Target, a bacterial integron gene cassette protein: MILITRSFSKELTSFDSNTRFELITLISKHDRWLSKNFILLKEDGSLLIYKGYLNGKRVRVVVAKTRKGTYVPLEIFKKESRGGYNIRDDYYSPWPIERMEREIAGDLYETWEVES

Starting binder, a nanobody: QVQLVESGGGLAKPGGSLRLSCVATGTISSSPTWGWYRQAPGKDRELVAEIRGDGSTNYADSVKGRFTISRDDAKNAVYLQMSDLKSEDTAVYYCNILEFVSRGRTVTIYIYWGQGTRVTVSS

The predicted pose of the binder on its target:
Amino acid sequence: MILITRSFSKELTSFDSNTRFELITLISKHDRWLSKNFILLKEDGSLLIYKGYLNGKRVRVVVAKTRKGTYVPLEIFKKESRGGYNIRDDYYSPWPIERMEREIAGDLYETWEVES
Amino acid sequence: QVQLVESGGGLAKPGGSLRLSCVATGTISSSPTWGWYRQAPGKDRELVAEIRGDGSTNYADSVKGRFTISRDDAKNAVYLQMSDLKSEDTAVYYCNILEFVSRGRTVTIYIYWGQGTRVTVSS
Repeated sequence: MILITRSFSKELTSFDSNTRFELITLISKHDRWLSKNFILLKEDGSLLIYKGYLNGKRVRVVVAKTRKGTYVPLEIFKKESRGGYNIRDDYYSPWPIERMEREIAGDLYETWEVES
Repeated sequence: QVQLVESGGGLAKPGGSLRLSCVATGTISSSPTWGWYRQAPGKDRELVAEIRGDGSTNYADSVKGRFTISRDDAKNAVYLQMSDLKSEDTAVYYCNILEFVSRGRTVTIYIYWGQGTRVTVSS
């Protein structure tokens, strides 16, 4: 199960269909793909926070995973768009988790289910 | 249930052309996104081209200017015209459909894959 917050959905609209499909495919393959294609940044309470790369590493994505296997994408951005310089791979900010929590509490999200 | 059947693969010489077809059976939405992907031996599957419900297209850099995606909604089909073929284009080519269906606050994402058609480019 994937929760798409309003803020993440808005960020996602600036990306092409290939990038969106790649993200959905990676999350849908969850345990196998996360271990191979995403790097664990930290454990934050009951959340596992991952970073990944899309579109030939030009796009970064940050995803939270709950213990029950719910995925919440936190951020998606072009690496070059962050202040005119590359953000290093070890970069992590707590603000996206706080934003996610506020939006979920405010019912500002959709549930995405993948059928195949 | 949707089924996708690719055809039109085969052997080509460098510089040659092939046209791939993919036909869907079953019920699909009025505005699906169709895609062509390929997988060479020992490599991951990669996007080649896509055509969205609004007719906009996207291509991998390696095929821009050489490949053209098109669709025929009346036939429930998508095509890939491949020109100026190179040995690097050798792969199994897969067609797919991606659909987003909203019901209340839930979006269901349907992903359908074909079984693939082989393209070999060699002198």

The target site includes a helical patch containing Ser17, Asn18, Arg20, Phe21 and Ile24, a strand running from Tyr109 to Glu115, and the loop residues Asp16 and Asp107. Residues are numbered sequentially along each chain, without an antibody numbering scheme. All structures and binding effects here are computed predictions, not measurements. Each variant is made from, and compared with, the best design so far, called the working design.

## Variant 1

Problem: Would one expect R52H/I109K to bind less well than the starting design?

Solution: Yes, weaker binding is predicted. The binder gives up a positive charge in CDR2 and gains one in place of a hydrophobic CDR3 side chain. Neither design can be placed reliably on the target, so contacts cannot explain the difference.

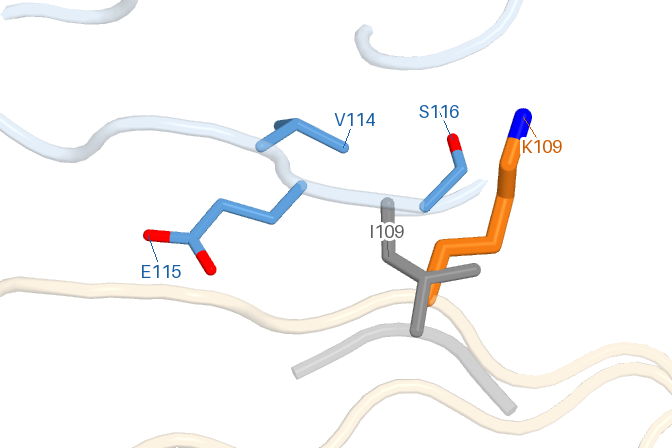
I109K near target Val114, Glu115 and Ser116, with the old binder overlaid on the new pose, the old side chain gray, the new one orange and target residues blue. Each close-up shows one of several predicted models, with close polar atoms joined by dashes; the text follows the consensus of the predictions, so the two can differ.

## Variant 2

Problem: Does R105V/I109K loosen the binder's hold on the target?

Solution: Yes, the predicted hold is reduced. These replacements effectively move a positive charge along CDR3, from position 105 to 109. The binding geometry is still uncertain and offers no explanation.

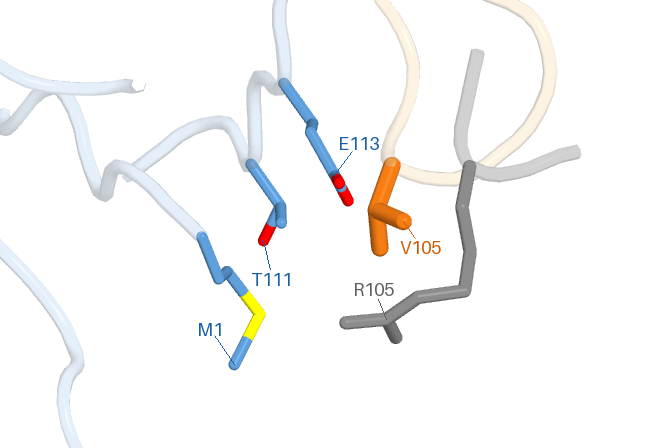
R105V near target Met1, Thr111 and Glu113, with the old binder overlaid on the new pose.

## Variant 3

Problem: Weaker or stronger: the binder with R105L/I109L?

Solution: Weaker, by prediction. Binder position 109 stays hydrophobic this time, while 105 again loses its arginine. There is no dependable model of the contacts, and the starting sequence remains the working design.

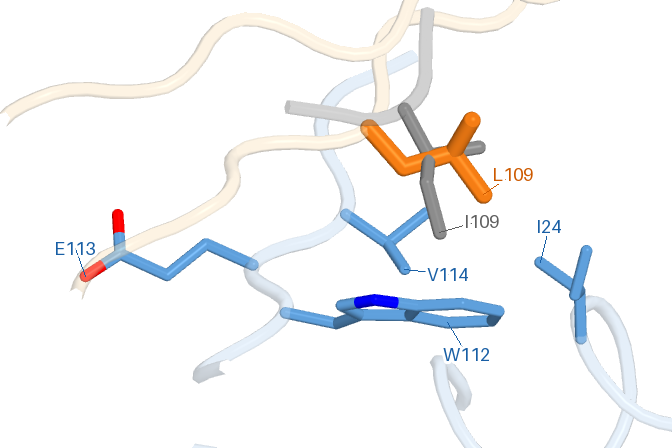
I109L beside target Ile24, Trp112, Glu113 and Val114.

## Variant 4

Problem: Does Y110R/I111L tend to improve or spoil binding?

Solution: It improves predicted binding greatly, and the binder now takes up a well-defined position. In CDR3, Arg110 lies against target Glu115 and forms a salt bridge with it, while Leu111 rests on target Phe21.

A positive charge suits the acidic strand residue, and leucine suits the aromatic ring on the helix, so the pair may anchor the loop to both parts of the site. Their separate contributions are unknown. Both enter the working design.

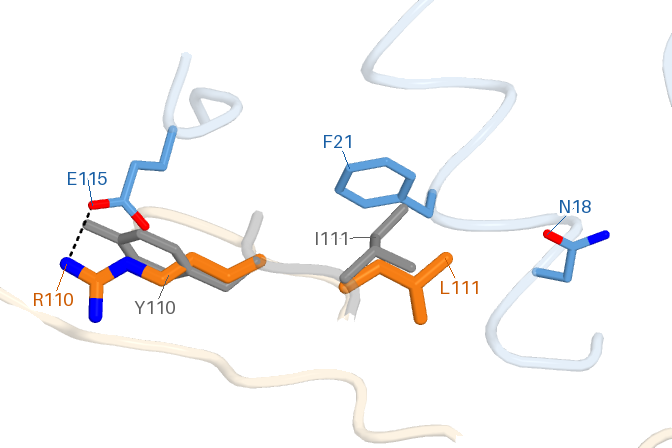
Y110R/I111L near target Asn18, Phe21 and Glu115, with the old binder overlaid on the new pose.

## Variant 5

Problem: What does V107N/I109V do to binding?

Solution: It sharply weakens predicted binding, and the binder loses its defined placement. In the working design, binder Val107 packs against target Glu110 and Trp112, and binder Ile109 sits among target Phe21, Ile24, Trp112 and Val114. Their backbones hydrogen-bond to target Thr111, Glu113 and Glu115, as adjacent strands do in a sheet.

Asparagine is polar and a poorer strand former than valine, and the second replacement removes a carbon from the hydrophobic cluster. Together they may undermine the pairing.

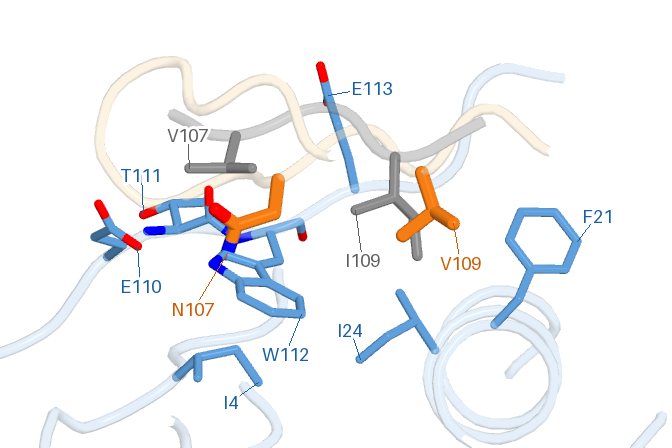
V107N/I109V overlaid on the earlier pose, near target Phe21, Ile24, Glu110 and Trp112.

## Variant 6

Problem: Is L98R/L111F expected to bind less well than the working design?

Solution: Yes, weaker binding is predicted. In CDR3, Leu98 packs against target Ser17 and Phe21; arginine keeps the ring contact and hydrogen-bonds to the serine. Binder Phe111 touches target Phe21, as leucine does, and also reaches Thr25 and Val114.

However, the binder shifts. Among other changes, its framework Tyr37 trades bonds with target Asp16 and Ser17 for one with Asn18. The bulkier side chains may gain contacts at the expense of overall fit.

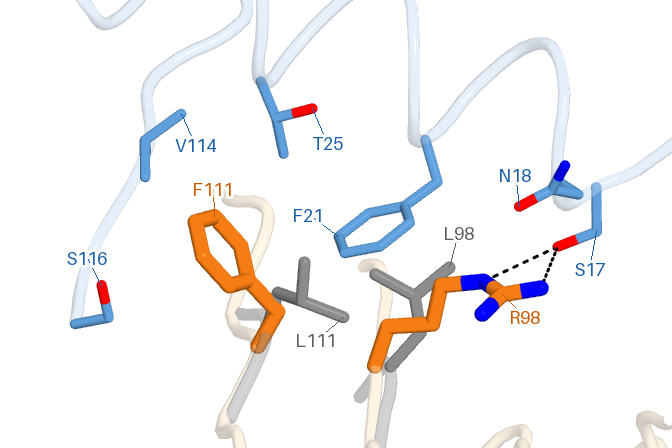
L98R/L111F near target Ser17, Phe21, Thr25 and Val114, with the old binder overlaid on the new pose.

## Variant 7

Problem: Does T108L reduce how well the binder holds on?

Solution: Yes, the modelled hold is reduced. Thr108, in the binder's CDR3, hydrogen-bonds to target Glu113 and lies against both Glu113 and Glu115. Leucine retains only the packing with Glu113, and neighbouring binder Ile109 loses touch with target Val114. A hydroxyl probably suits these acidic neighbours better than a larger hydrocarbon does.

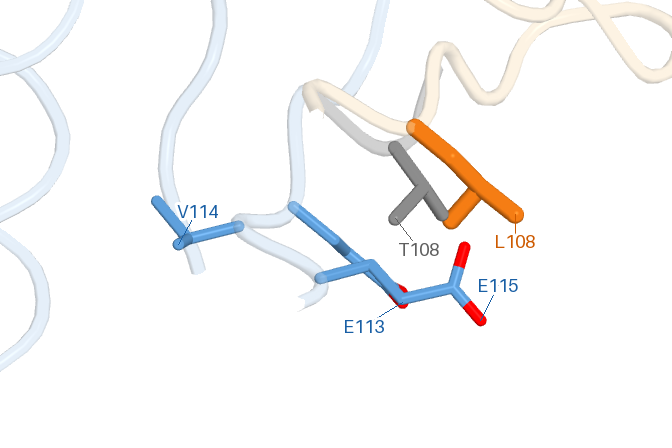
T108L beside target Glu113, Val114 and Glu115.

## Variant 8

Problem: Is the binder weaker or stronger with R105N/I109V?

Solution: It is predicted to bind more weakly. Binder Arg105 forms a salt bridge with target Asp107, hydrogen-bonds to Tyr109, packs along Tyr109 and Glu110, and pairs with the Thr111 backbone. The shorter, neutral asparagine merely grazes Thr111.

Binder Val109 keeps its backbone bonds but, unlike isoleucine, falls short of target Ile24 and Val114. Either loss could account for the result.

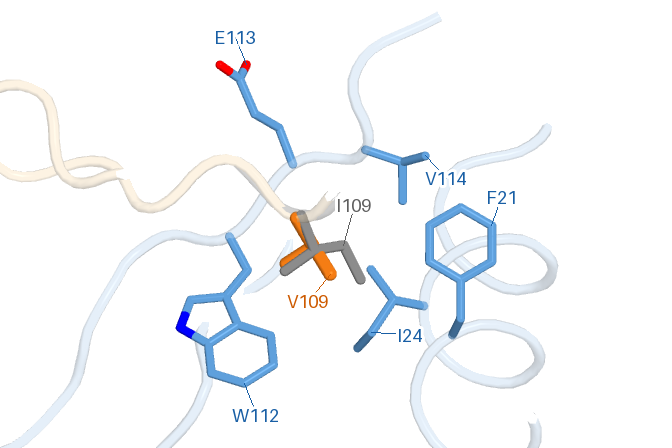
I109V among target Phe21, Ile24, Trp112 and Val114.

## Variant 9

Problem: Is T108S/I109L likely to improve binding or spoil it?

Solution: It seems to do neither in the prediction, so the working design stays. Binder Ser108 preserves the hydrogen bond to target Glu113, with less packing. Binder Leu109 keeps its backbone bonds and meets target Phe21, Ile24 and Trp112, though not Val114.

Elsewhere, binder Arg103 gains a salt bridge to target Glu115, and binder Tyr37 loses its bond to target Ser17. Retaining both the hydroxyl and the hydrophobic bulk may be why this pair is tolerated.

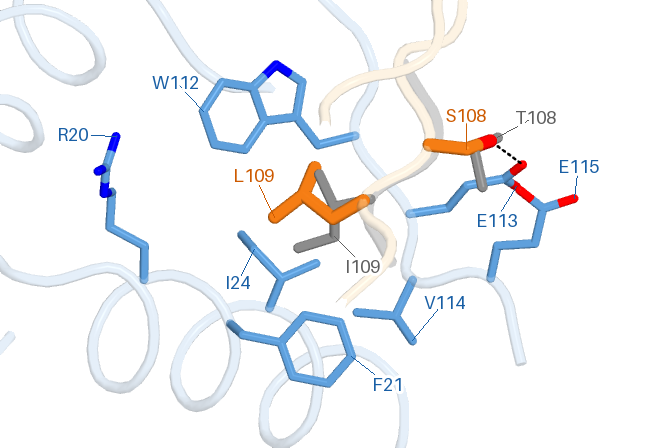
T108S/I109L near target Phe21, Ile24, Trp112, Glu113 and Glu115.

## Variant 10

Problem: What effect does R52M/R110V have on binding?

Solution: It weakens computed binding greatly. Binder Val110 still touches target Glu115 but cannot form the salt bridge. In CDR2, Met52 removes a positive charge close to target Arg20, but also loses arginine's bond to the target Thr13 backbone and finds no lasting contact. Binder Tyr37 comes away from target Asp16 and Ser17 as well. The lost polar interactions apparently outweigh any relief from repulsion.

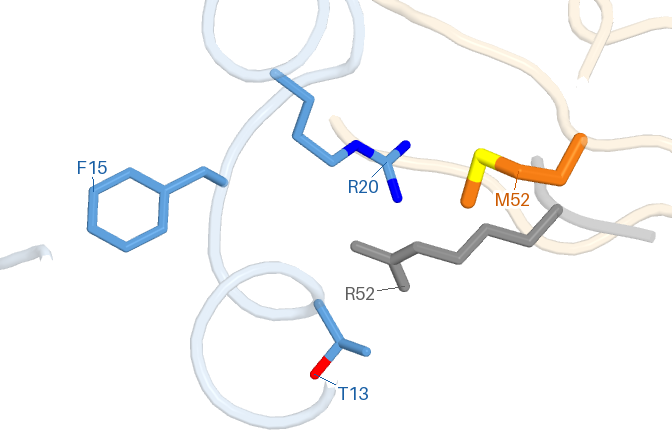
R52M near target Thr13, Phe15 and Arg20.

## Variant 11

Problem: Should one expect I109Y/L111Y to bind less well than the working design?

Solution: Yes, far weaker binding is predicted, with no reliable placement on the target. Binder Ile109 and Leu111 both lean on target Phe21, the former within the hydrophobic cluster between helix and strand. Two rigid rings with polar tips may be too much for this space, although neither replacement is tested alone.

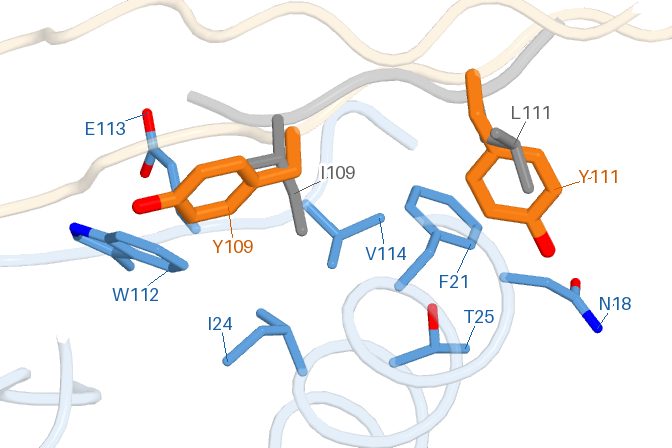
I109Y/L111Y overlaid on the earlier pose, near target Phe21, Ile24, Trp112 and Val114.

## Variant 12

Problem: Does V107F/Y112D lessen the binder's grip?

Solution: Yes, the predicted grip is much reduced, and the binding geometry becomes uncertain. Phenylalanine may crowd the place where the compact binder Val107 meets target Glu110 and Trp112. Binder Tyr112 only brushes target Glu115, but aspartate there could put two negative charges close together. Either effect, or both, may be responsible.

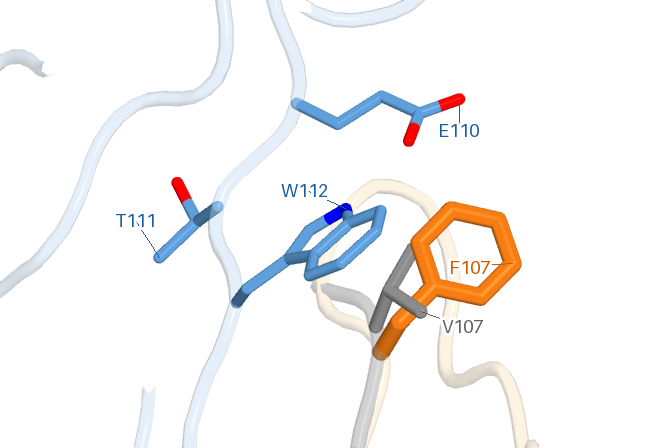
V107F beside target Glu110, Thr111 and Trp112.

## Variant 13

Problem: Weaker or stronger: the binder with R52I/L98I?

Solution: Weaker, as modelled. Binder Ile98 packs against target Ser17 and Phe21 just as leucine does, but binder Ile52 loses the bond to the target Thr13 backbone. Binder Tyr37 also loses its bond to target Ser17, and binder Thr108 its packing on target Glu113. The cost may be spread across these small changes.

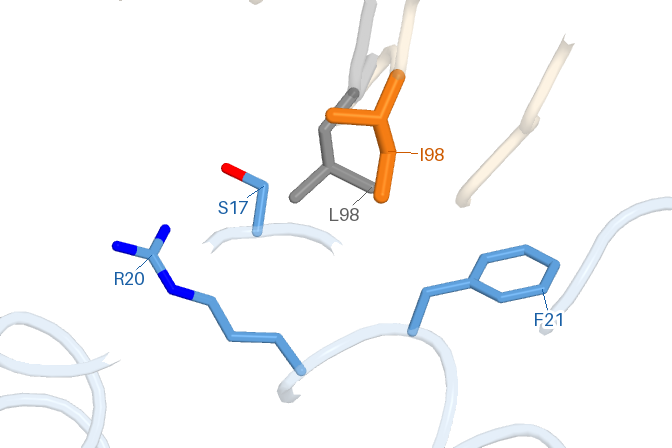
L98I beside target Ser17, Arg20 and Phe21.

## Variant 14

Problem: Does T108H tend to help or harm binding?

Solution: It harms predicted binding severely. Binder His108 touches target Glu115 but loses both the hydrogen bond and the packing that threonine makes with Glu113. Polarity alone therefore seems insufficient: the ring probably cannot place a donor where the short hydroxyl side chains of threonine and serine do.

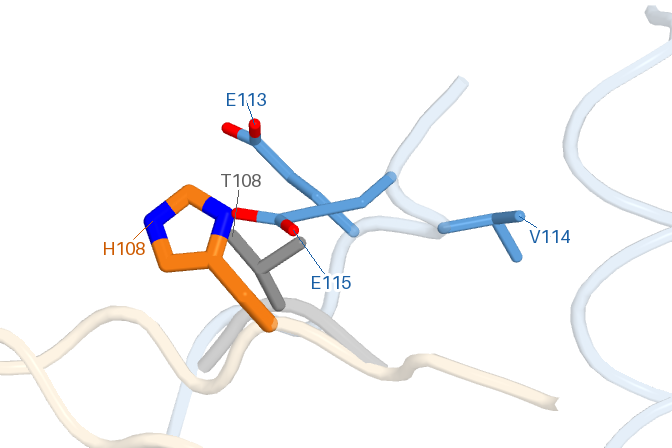
T108H beside target Glu113, Val114 and Glu115.

## Variant 15

Problem: What does S56G/I109M do to binding?

Solution: It strengthens predicted binding, and both replacements join the working design. Binder Met109 keeps the backbone bonds and all of isoleucine's packing partners, and additionally reaches target Arg20. Its long, flexible side chain may fit the cluster better.

Neither serine nor glycine at CDR2 position 56 makes a persistent contact. Nearby binder Arg52, however, is no longer close to the like charge of target Arg20, so an indirect contribution from glycine is possible. The gain comes despite lost bonds from binder Arg52 and Tyr37 to the target backbone.

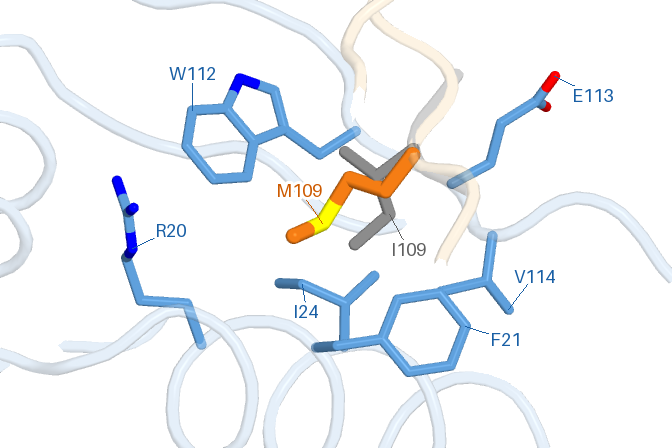
I109M among target Arg20, Phe21, Ile24, Trp112 and Val114.

## Variant 16

Problem: Would L98V/R105N be expected to bind less well than the working design?

Solution: Yes, much weaker binding is predicted. Binder Asn105 keeps the backbone pairing with target Thr111 and bonds to the target Tyr109 backbone, but loses arginine's salt bridge to Asp107 and its packing. Binder Val98 still touches target Ser17, while binder Glu50 loses a hydrogen bond to that serine. The missing charge and reach at 105 are a plausible cause, though the smaller residue at 98 may contribute.

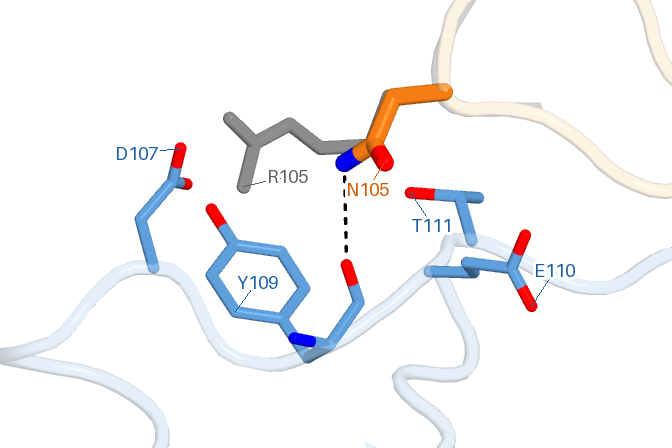
R105N near target Asp107, Tyr109, Glu110 and Thr111.

## Variant 17

Problem: Does F100L loosen the hold on the target?

Solution: No, the predicted hold becomes firmer, and the replacement is carried forward. Phe100, in the binder's CDR3, packs against target Trp112, whereas leucine hardly reaches it. The contacts do not explain the gain. One possibility is that a smaller side chain lets the loop settle more comfortably.

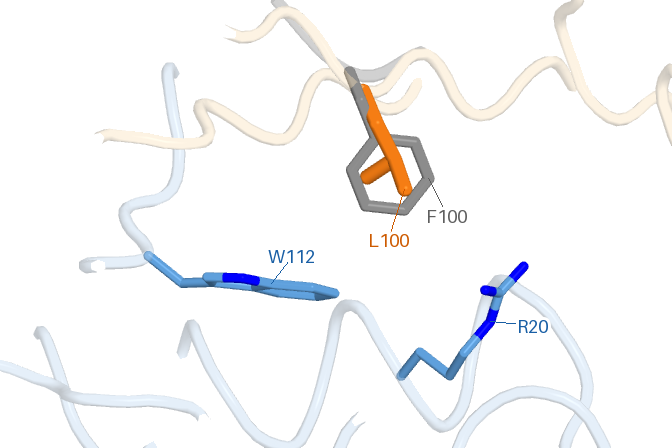
F100L near target Arg20 and Trp112.

## Variant 18

Problem: Is the binder weaker or stronger with R52K/R105I?

Solution: Far weaker in the prediction, which no longer settles on a binding position. Lysine preserves the charge of binder Arg52, which by now only skims target Thr13. Isoleucine, by contrast, cannot reproduce binder Arg105's salt bridge to target Asp107 or its side-chain hydrogen bonding to target Tyr109. That makes R105I the likelier cause, though it is not isolated.

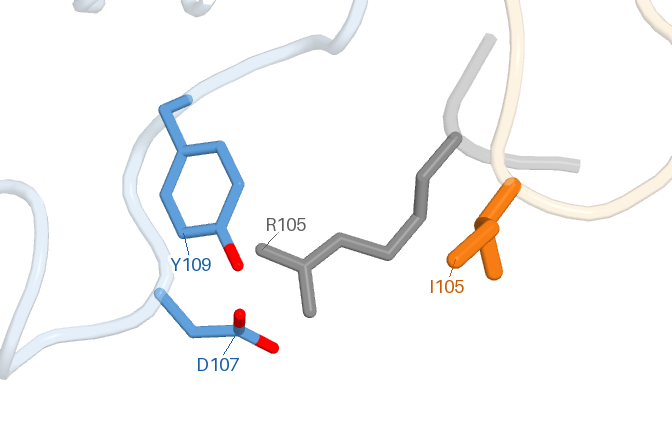
R105I near target Asp107 and Tyr109.

## Variant 19

Problem: Does L98S/T108H tend to improve or spoil binding?

Solution: It spoils predicted binding badly. Binder Ser98 retains little of leucine's contact with target Ser17. Binder His108 hydrogen-bonds to target Glu115 this time, but again loses Glu113. Neither that new bond nor closer packing of binder Leu100 on target Trp112 appears to compensate, consistent with the result for T108H alone.

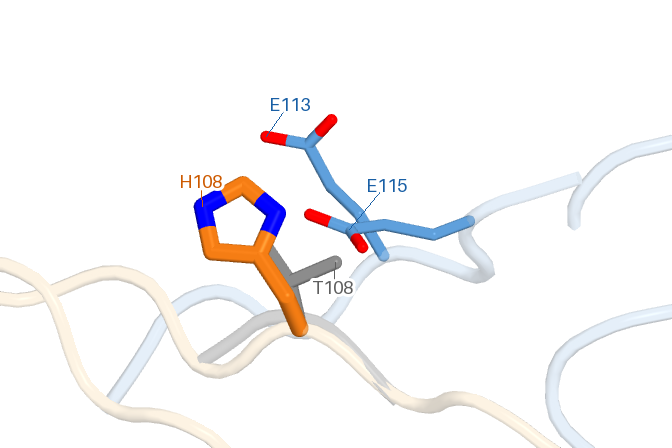
T108H beside target Glu113 and Glu115.

## What the predictions favor

The best design overall carries S56G/F100L/I109M/Y110R/I111L. It has a confidently modelled interface and is predicted to bind far better than the starting nanobody.

Its sequence: QVQLVESGGGLAKPGGSLRLSCVATGTISSSPTWGWYRQAPGKDRELVAEIRGDGGTNYADSVKGRFTISRDDAKNAVYLQMSDLKSEDTAVYYCNILELVSRGRTVTMRLYWGQGTRVTVSS

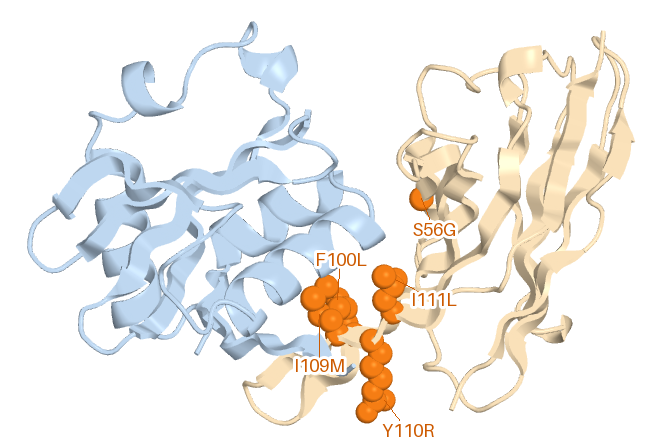
The whole final complex, with the target pale blue, the binder pale orange and the side chains that differ from the start as orange spheres.

The predictions favor a CDR3 that pairs with the target strand, using the backbones of binder residues 105, 107 and 109 to bond to target Thr111, Glu113 and Glu115. Toward the target's acidic residues, they favor Arg105 for Asp107, Arg110 for Glu115, and a small hydroxyl side chain at 108 for Glu113.

Toward the hydrophobic surface around target Phe21, Ile24, Trp112 and Val114, they favor nonaromatic hydrophobic side chains: binder Val107, Met109 and Leu111, with leucine also preferred to phenylalanine at 100. Binder Leu98 rests on target Ser17. Binder Tyr37, Leu47, Glu50 and Trp113, which are never varied, complete the interface around target Asp16 to Asn18.

The predictions argue most directly against leucine or histidine at binder position 108. On the less certain evidence of paired replacements, they also discourage removing the arginine at 105 or 110, replacing Leu98, making 107 polar, shortening 109 to valine, or putting aromatic rings at 107, 109 or 111.